Editing a nanobody against a HepT-like domain-containing protein

The target is a bacterial HepT-like domain-containing protein: MNVERLREEIEFGLSNLDRIYSHILTFKDADVDRQILQSALSYECIGYFNAIEHLIIRFLKNMGKPVPTGPASHRDALHLFKNVLKEQGIDSAEDVMRFIEEMMAFRHVATKIYGFLLDWNKLKAIVEEVGTMHPLTKELFTRLLVTLS

The starting nanobody, numbered sequentially rather than by an antibody scheme: QVQLQESGGGLVQAGGSLRLSCAASEHTSNIFAVGWFRQAPGKEREFVAAIYLALGSTYYADSVKGRFTISRDNAKRTQYLQMSSLKPEDTAVYYCAALGPSGVGFREEDMAYWGQGTQVTVSS

The predicted pose of the binder on its target:
């Protein structure tokens, strides 16, 4: 495993995650029509999960783990990642992994229906949880990187 | 703009203990972790210890593991380095440092903010 290459990939992935987080923080307080706000926040929250998954895949690939493919690939990637965290002795990850699973579930629903059919209260709850969990999520990825370095 | 202020440095006999403090001038979401570096005369500045502010995970240089403990009090915006079993080779200027949101490790270049340093001298 090339630790410097992994570090560069994780730095890039975390910068993308931060950018999406900043969009969510900005958009949630915007004084615009609710339909516009709902569409913008849904798009950013989908992107947030996708950025997390890309980070997970970068770790799995650099550690020589098989990268899941097929219909359950998202769920399988999260399962492999949980095993990686356990193997590396990374504790206190359960709340973050539960959050990531919730983001995956949101993404699944949000990509299957028109954005105006999304429950506004559910979207607000997801946005609020991103606000709470973002620093903990970043910490988890940086802890794994530091452990592997 | 975050400012870091160290305190607690001084002269101590080998085998002794000392506690360093580092206070941040304001609360900010711009700080992800806080820690300590040290620089002995004629040497490069080296990592000592760090603590992440969200979960409180800690990391130590091998030379200080088991002897030094880092902790934080987020309400006071203060972090502490408890140094025990001090040796003459621990003599250095100790710098408080803070990791910004874009930093991903504890290299010197990853730190966004630095204190001015506090002298620790361990006599035989």
């Amino acid at each position: 495993m090339n630790v410097e290459r992994l570090r560069e990939e994780i730095e890039f992935g975390l910068s993308n995650l931060d950018r999406i987080y900043s969009h969510i923080l900005t958009f949630k307080d915007a004084d615009v029509d609710r339909q516009i706000l709902q569409s913008a926040l849904s798009y950013e929250c989908i992107g947030y999960f996708n950025a997390i998954e890309h980070l997970i895949i970068r770790f799995l690939k650099n550690m020589g783990k098989p990268v899941p493919t097929g219909p359950a690939s998202h769920r399988d990637a999260l399962h492999l990642f949980k095993n990686v965290l356990k193997e590396q002795g990374i504790d206190s990850a359960e709340d973050v992994m539960r959050f990531i699973e919730e983001m995956m579930a949101f993404r699944h629903v949000a990509t299957k229906i028109y954005g105006f059919l999304l429950d506004w209260n559910k979207l607000k709850a997801i946005v609020e949880e991103v606000g709470t969990m973002h620093p903990l999520t970043k910490e988890l990825f940086t802890r794994l990187l530091v452990t592997l370095s | 703009q975050v400012q870091l202020q160290e305190s607690g440095g001084g002269l101590v006999q080998a085998g002794g203990s000392l506690r360093l403090s580092c206070a941040a001038s304001e609360h900010t979401s711009n700080i992800f972790a806080v820690g300590w570096f040290r620089q002995a005369p004629g040497k490069e500045r080296e990592f000592v210890a760090a603590i992440y502010l969200a979960l409180g995970s800690t990391y130590y240089a091998d030379s200080v593991k088991g002897r030094f403990t880092i902790s934080r009090d987020n309400a006071k915006r203060t972090q502490y380095l408890q140094m025990s079993s001090l040796k003459p080779e621990d003599t250095a200027v100790y710098y408080c440092a803070a990791l910004g949101p874009s930093g991903v490790g504890f290299r010197e270049e990853d730190m966004a903010y630095w204190g001015q340093g506090t002298q620790v001298t361990v006599s035989s």

All structures and binding effects here are inferred by computation, not observed in experiments.

1. Binder D110, in CDR3, sits near target E11, another negative charge. What does D110->E do? It is expected to hurt, so the starting design remains the parent, the design on which the next edit is made. The variant has no reliably predicted pose. Glutamate keeps the charge, and its extra reach may worsen the repulsion.

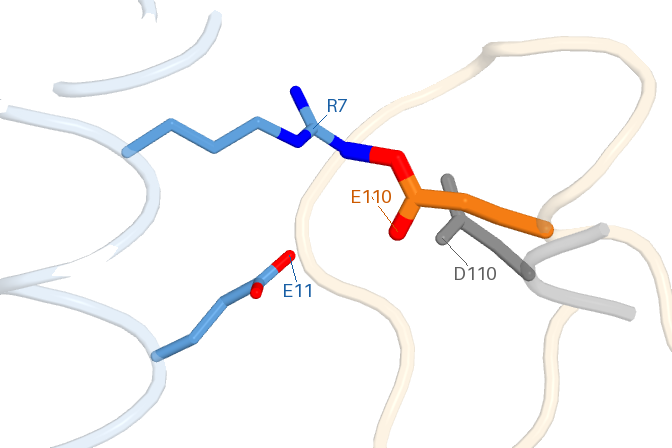
D110->E near target R7 and E11, with the old side chain gray, the new one orange and target residues blue. In every panel, a dashed line is a polar contact in that particular model; the text follows the consensus of the predictions, so the two can differ.

2. Binder A54, in CDR2, rests against target P135 and L136. How does A54->Y fare? It underperforms in silico and is dropped. Its contacts cannot be assigned with confidence, but a ring may be too bulky where a methyl group meets the helix.

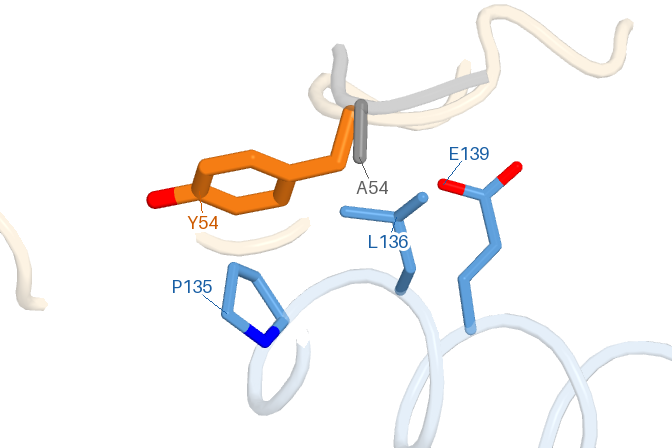
A54->Y beside target P135, L136 and E139.

3. Binder Y59, in CDR2, lies against target R143 and V146. What follows from Y59->V? The variant is predicted to bind more tightly and becomes the parent. V59 touches V146 but not R143, and binder F32 gains contact with target T142. A compact nonpolar side chain may suit V146 while letting the neighboring loops settle against the helix.

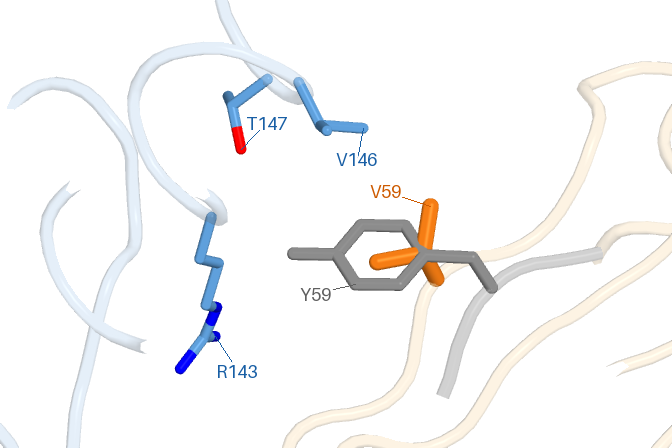
Y59->V with target R143, V146 and T147.

4. Binder L55, in CDR2, contacts target L136 and E139 and has a backbone hydrogen bond to E139. Does L55->I matter? It is predicted to destabilize the complex greatly and is discarded. No dependable pose emerges. The two side chains are isomers, so isoleucine's branch next to the backbone is a plausible cause.

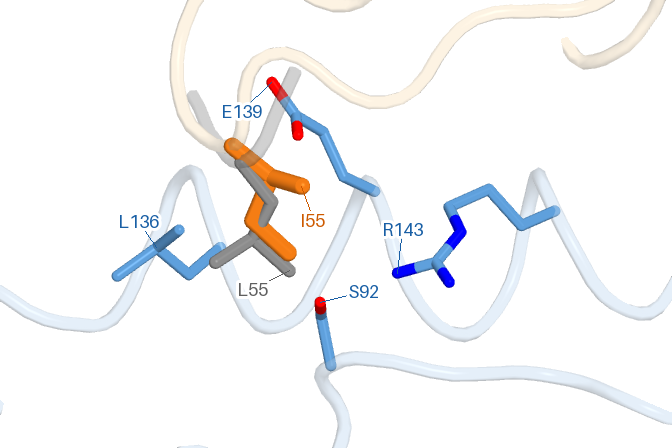
L55->I among target S92, L136, E139 and R143.

5. Binder F106, in CDR3, leans on target V146. What is the effect of adding a hydroxyl through F106->Y? Predicted binding is far weaker, and F106 stays. The variant cannot be placed confidently on the target. Its hydroxyl may have to shed water in a nonpolar spot without gaining a partner.

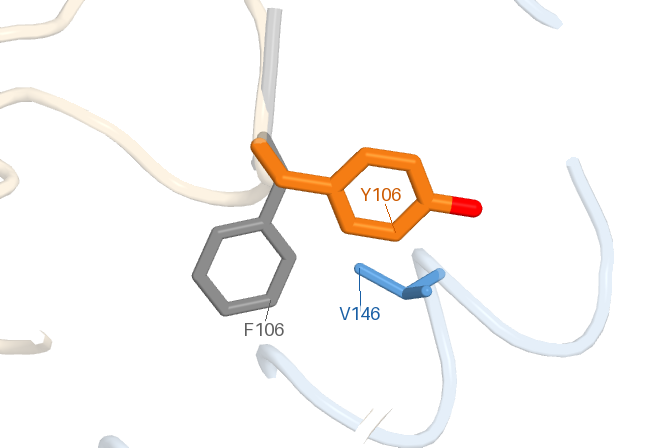
F106->Y next to target V146.

6. Binder N30, in CDR1, makes no lasting contact with the target. Does N30->S change anything? It outperforms the parent in silico and is carried forward with Y59->V. S30 has no stable contact either, and two interactions drop out: the hydrogen bond from binder Y52 to target T142 and the salt bridge from binder R107 to target E4. The contacts do not explain the gain.

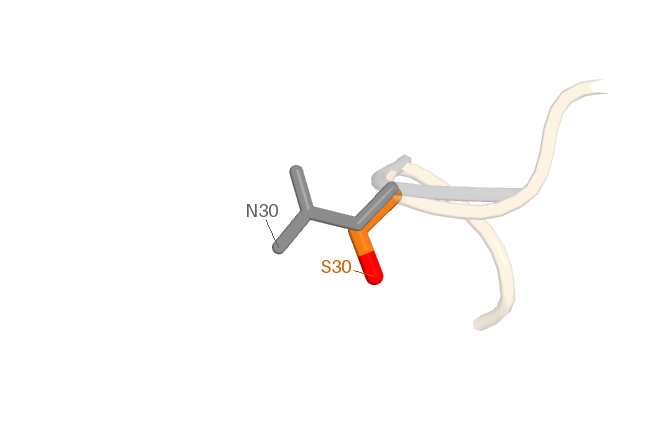
N30->S, with no target residue close enough to draw.

7. Binder R107, in CDR3, lies against target R7 although both are positive. What happens with R107->L? The edit is expected to hurt and is not kept. Leucine only grazes R7, while binder V59 regains a contact with target V146 that comes and goes between designs. Relieving the repulsion may not repay the loss of packing and of a charge that pairs with target E4 and E11 in the starting design.

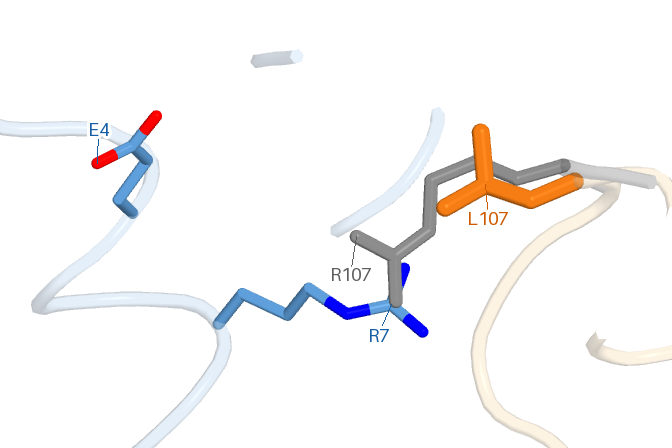
R107->L near target E4 and R7.

8. Binder Y52, in CDR2, spreads over target E139, T142 and R143. How does Y52->I compare? It underperforms by a wide margin in silico, leaving the parent unchanged. Its placement is uncertain, but a short branched side chain probably cannot cover the stretch of helix that a flat ring does.

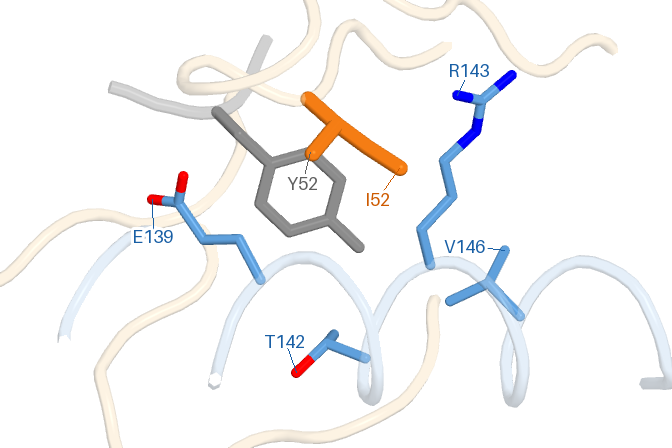
Y52->I facing target E139, T142, R143 and V146.

9. Binder L55 touches both nonpolar L136 and acidic E139 on the target. What does a positive charge, through L55->K, bring? The variant is predicted to bind much more weakly and is set aside. There is no trustworthy pose to show a salt bridge. Together with the isoleucine result, this suggests that the site needs leucine's shape as well as its nonpolar character.

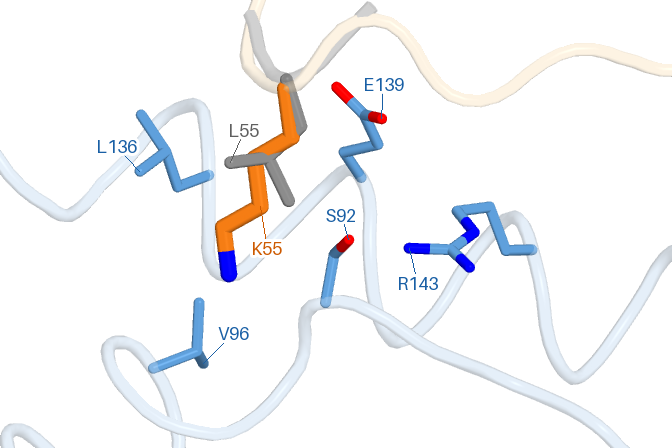
L55->K laid onto the parent's pose, with target S92, V96, L136, E139 and R143.

10. The ring of binder Y52 meets target E139, T142 and R143. What comes of Y52->S, which offers a hydroxyl without a ring? Strong destabilization of the complex is predicted, so the edit is dropped. The new contacts are unresolved. As with isoleucine, the likely cost is the loss of a broad aromatic surface.

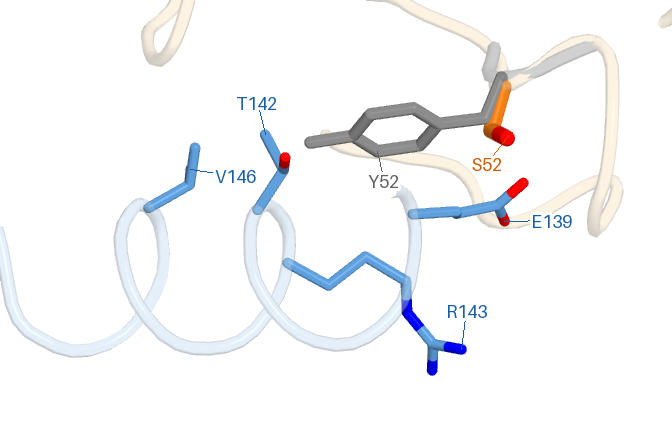
Y52->S laid onto the parent's pose, with target E139, T142, R143 and V146.

11. The methyl group of binder A54 meets nonpolar P135 and L136 on the target. How does A54->V turn out? It is expected to hurt badly, and alanine stays. No convincing pose is found. Since valine and tyrosine both underperform in silico, space here appears limited, and valine's branching may also strain the loop.

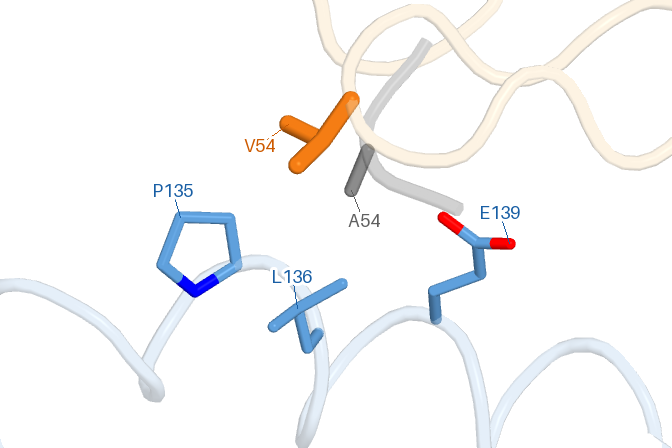
A54->V alongside target P135, L136 and E139.

12. Binder S57, in CDR2, hydrogen-bonds to target E139 and R143, rests on R143 and adds a backbone hydrogen bond to E139. What does S57->Y do? The variant is predicted to bind far more weakly and is rejected. Its pose remains unsettled. Tyrosine carries its hydroxyl much farther from the backbone and probably cannot reproduce serine's close polar network.

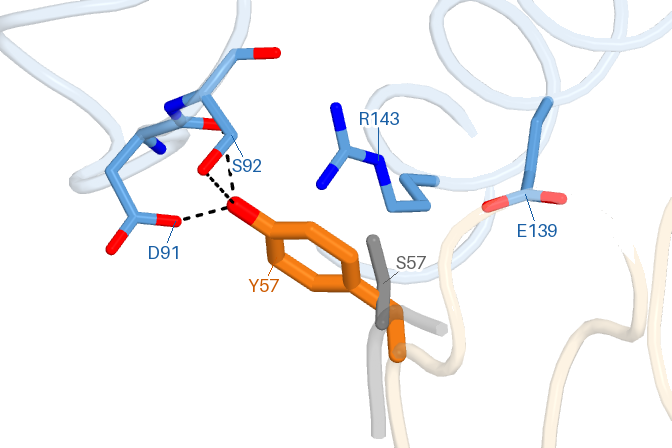
S57->Y with target D91, S92, E139 and R143.

13. Binder F32, in CDR1, lies across target K138, E139 and T142. What results when F32->D puts an acid beside that lysine? It underperforms severely in silico, and F32 is retained. D32 does form a salt bridge with K138, and binder V59 again meets target V146, but the ring's packing is gone. An ion pair seems a poor substitute for that surface, especially with acidic E139 nearby.

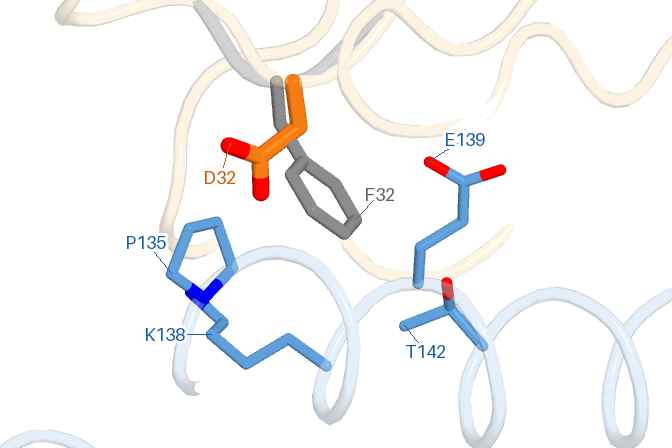
F32->D facing target P135, K138, E139 and T142.

14. Binder G56, in CDR2, only brushes target E139. How does G56->S fare? It is predicted to destabilize the complex and is left behind. Serine has the same faint contact. Binder R107 recovers its salt bridge with target E4, but binder S57 loses its backbone hydrogen bond to E139. Glycine may permit a turn that aims the loop's backbone at this glutamate.

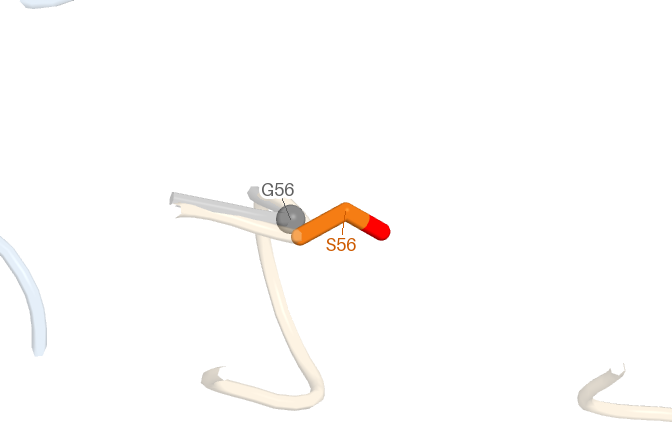
G56->S, with no target residue near enough to show.

15. Binder R107 presses against the similarly charged target R7. What about an uncharged ring, through R107->Y? Weaker binding is predicted, so arginine stays. Tyrosine keeps the packing with R7, binder A54 and V59 gain contact with target E139 and V146 respectively, and binder G56 gains a backbone hydrogen bond to E139. These additions do not account for the outcome. Both replacements of R107 remove its charge, which may be useful near target E4 and E11.

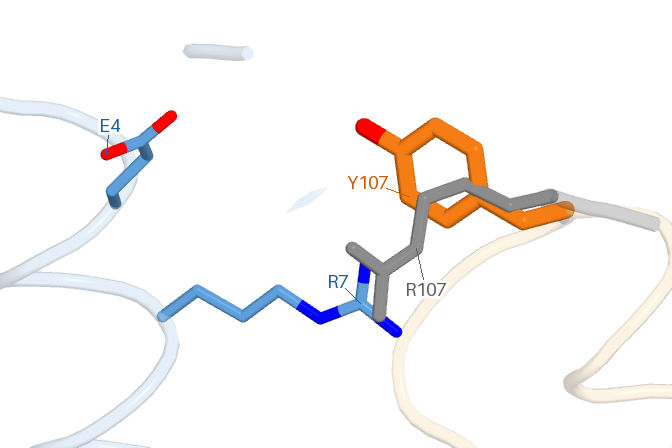
R107->Y beside target E4 and R7.

16. Binder G56 has just a glancing contact with acidic E139 on the target. What follows from G56->K? It is expected to hurt greatly and is not adopted. Lysine hardly engages E139. Binder Y52 trades packing for a hydrogen bond at target T142, and binder S57 again loses its backbone hydrogen bond to E139. That loss, shared with the serine variant, supports the idea that a side chain here distorts the turn.

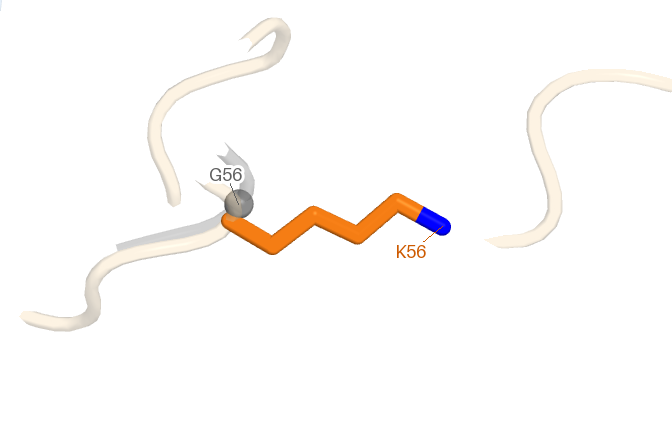
G56->K, with no target residue within drawing range.

17. Binder Y52 covers target E139, T142 and R143. What does Y52->W do? It far outperforms the parent in silico and takes its place. W52 keeps those contacts and extends to target V146, while binder G56 gains a backbone hydrogen bond to E139. Taken with the isoleucine and serine results, this suggests that the site rewards aromatic area, with the larger ring reaching another turn of the helix.

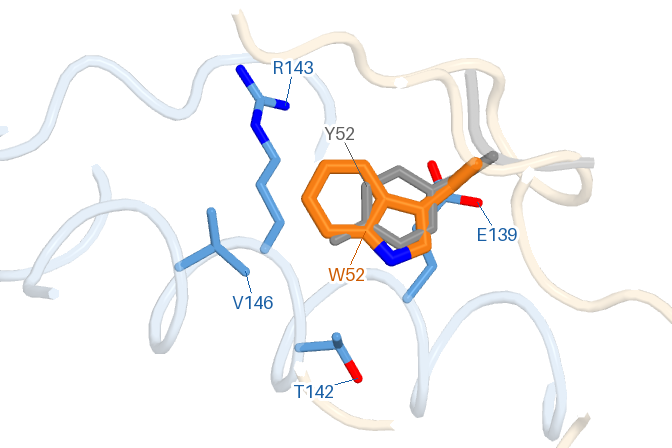
Y52->W with target E139, T142, R143 and V146.

The best design overall carries N30->S + Y52->W + Y59->V. Its interface is modelled with confidence, and it is predicted to bind much more tightly than the starting nanobody.

Its sequence: QVQLQESGGGLVQAGGSLRLSCAASEHTSSIFAVGWFRQAPGKEREFVAAIWLALGSTVYADSVKGRFTISRDNAKRTQYLQMSSLKPEDTAVYYCAALGPSGVGFREEDMAYWGQGTQVTVSS

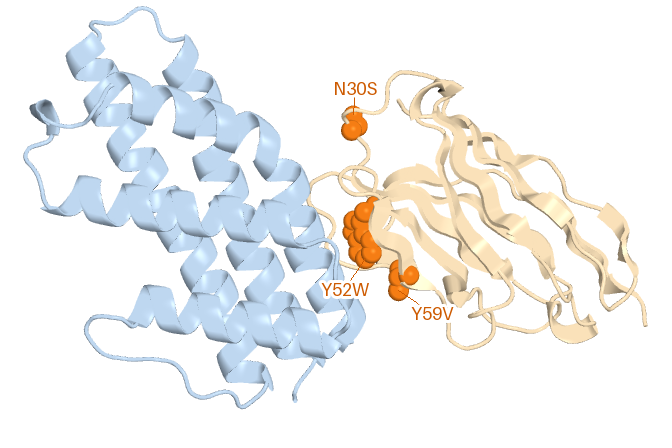
The whole final complex, with the target pale blue, the binder pale orange and the side chains from N30->S + Y52->W + Y59->V as orange spheres.

The predictions favor a binder that covers the target's helical face from P135 to V146, chiefly with CDR2. Target E139 is the polar hub, making backbone hydrogen bonds with binder residues 54 to 57. In that loop, the preferred residues are a small alanine at 54, leucine at 55, glycine at 56 and a short serine at 57, which also bonds to target R143. Around it, the binder does best with a broad aromatic at 52, a compact nonpolar residue at 59, and phenylalanines at 32 and 106. Binder P101 and V104 add contacts but are untested. Arginine is preferred at binder position 107, where it pairs with target E4 in the final model despite nearby target R7, and serine at binder position 30 is favored for reasons the contacts do not reveal.

The predictions argue against enlarging binder positions 54, 56 or 57, reshaping or charging 55, removing the ring at 32 or 52, adding a hydroxyl at 106, and lengthening the acid at 110. They also caution against giving up a good fit merely to place a charge beside its opposite.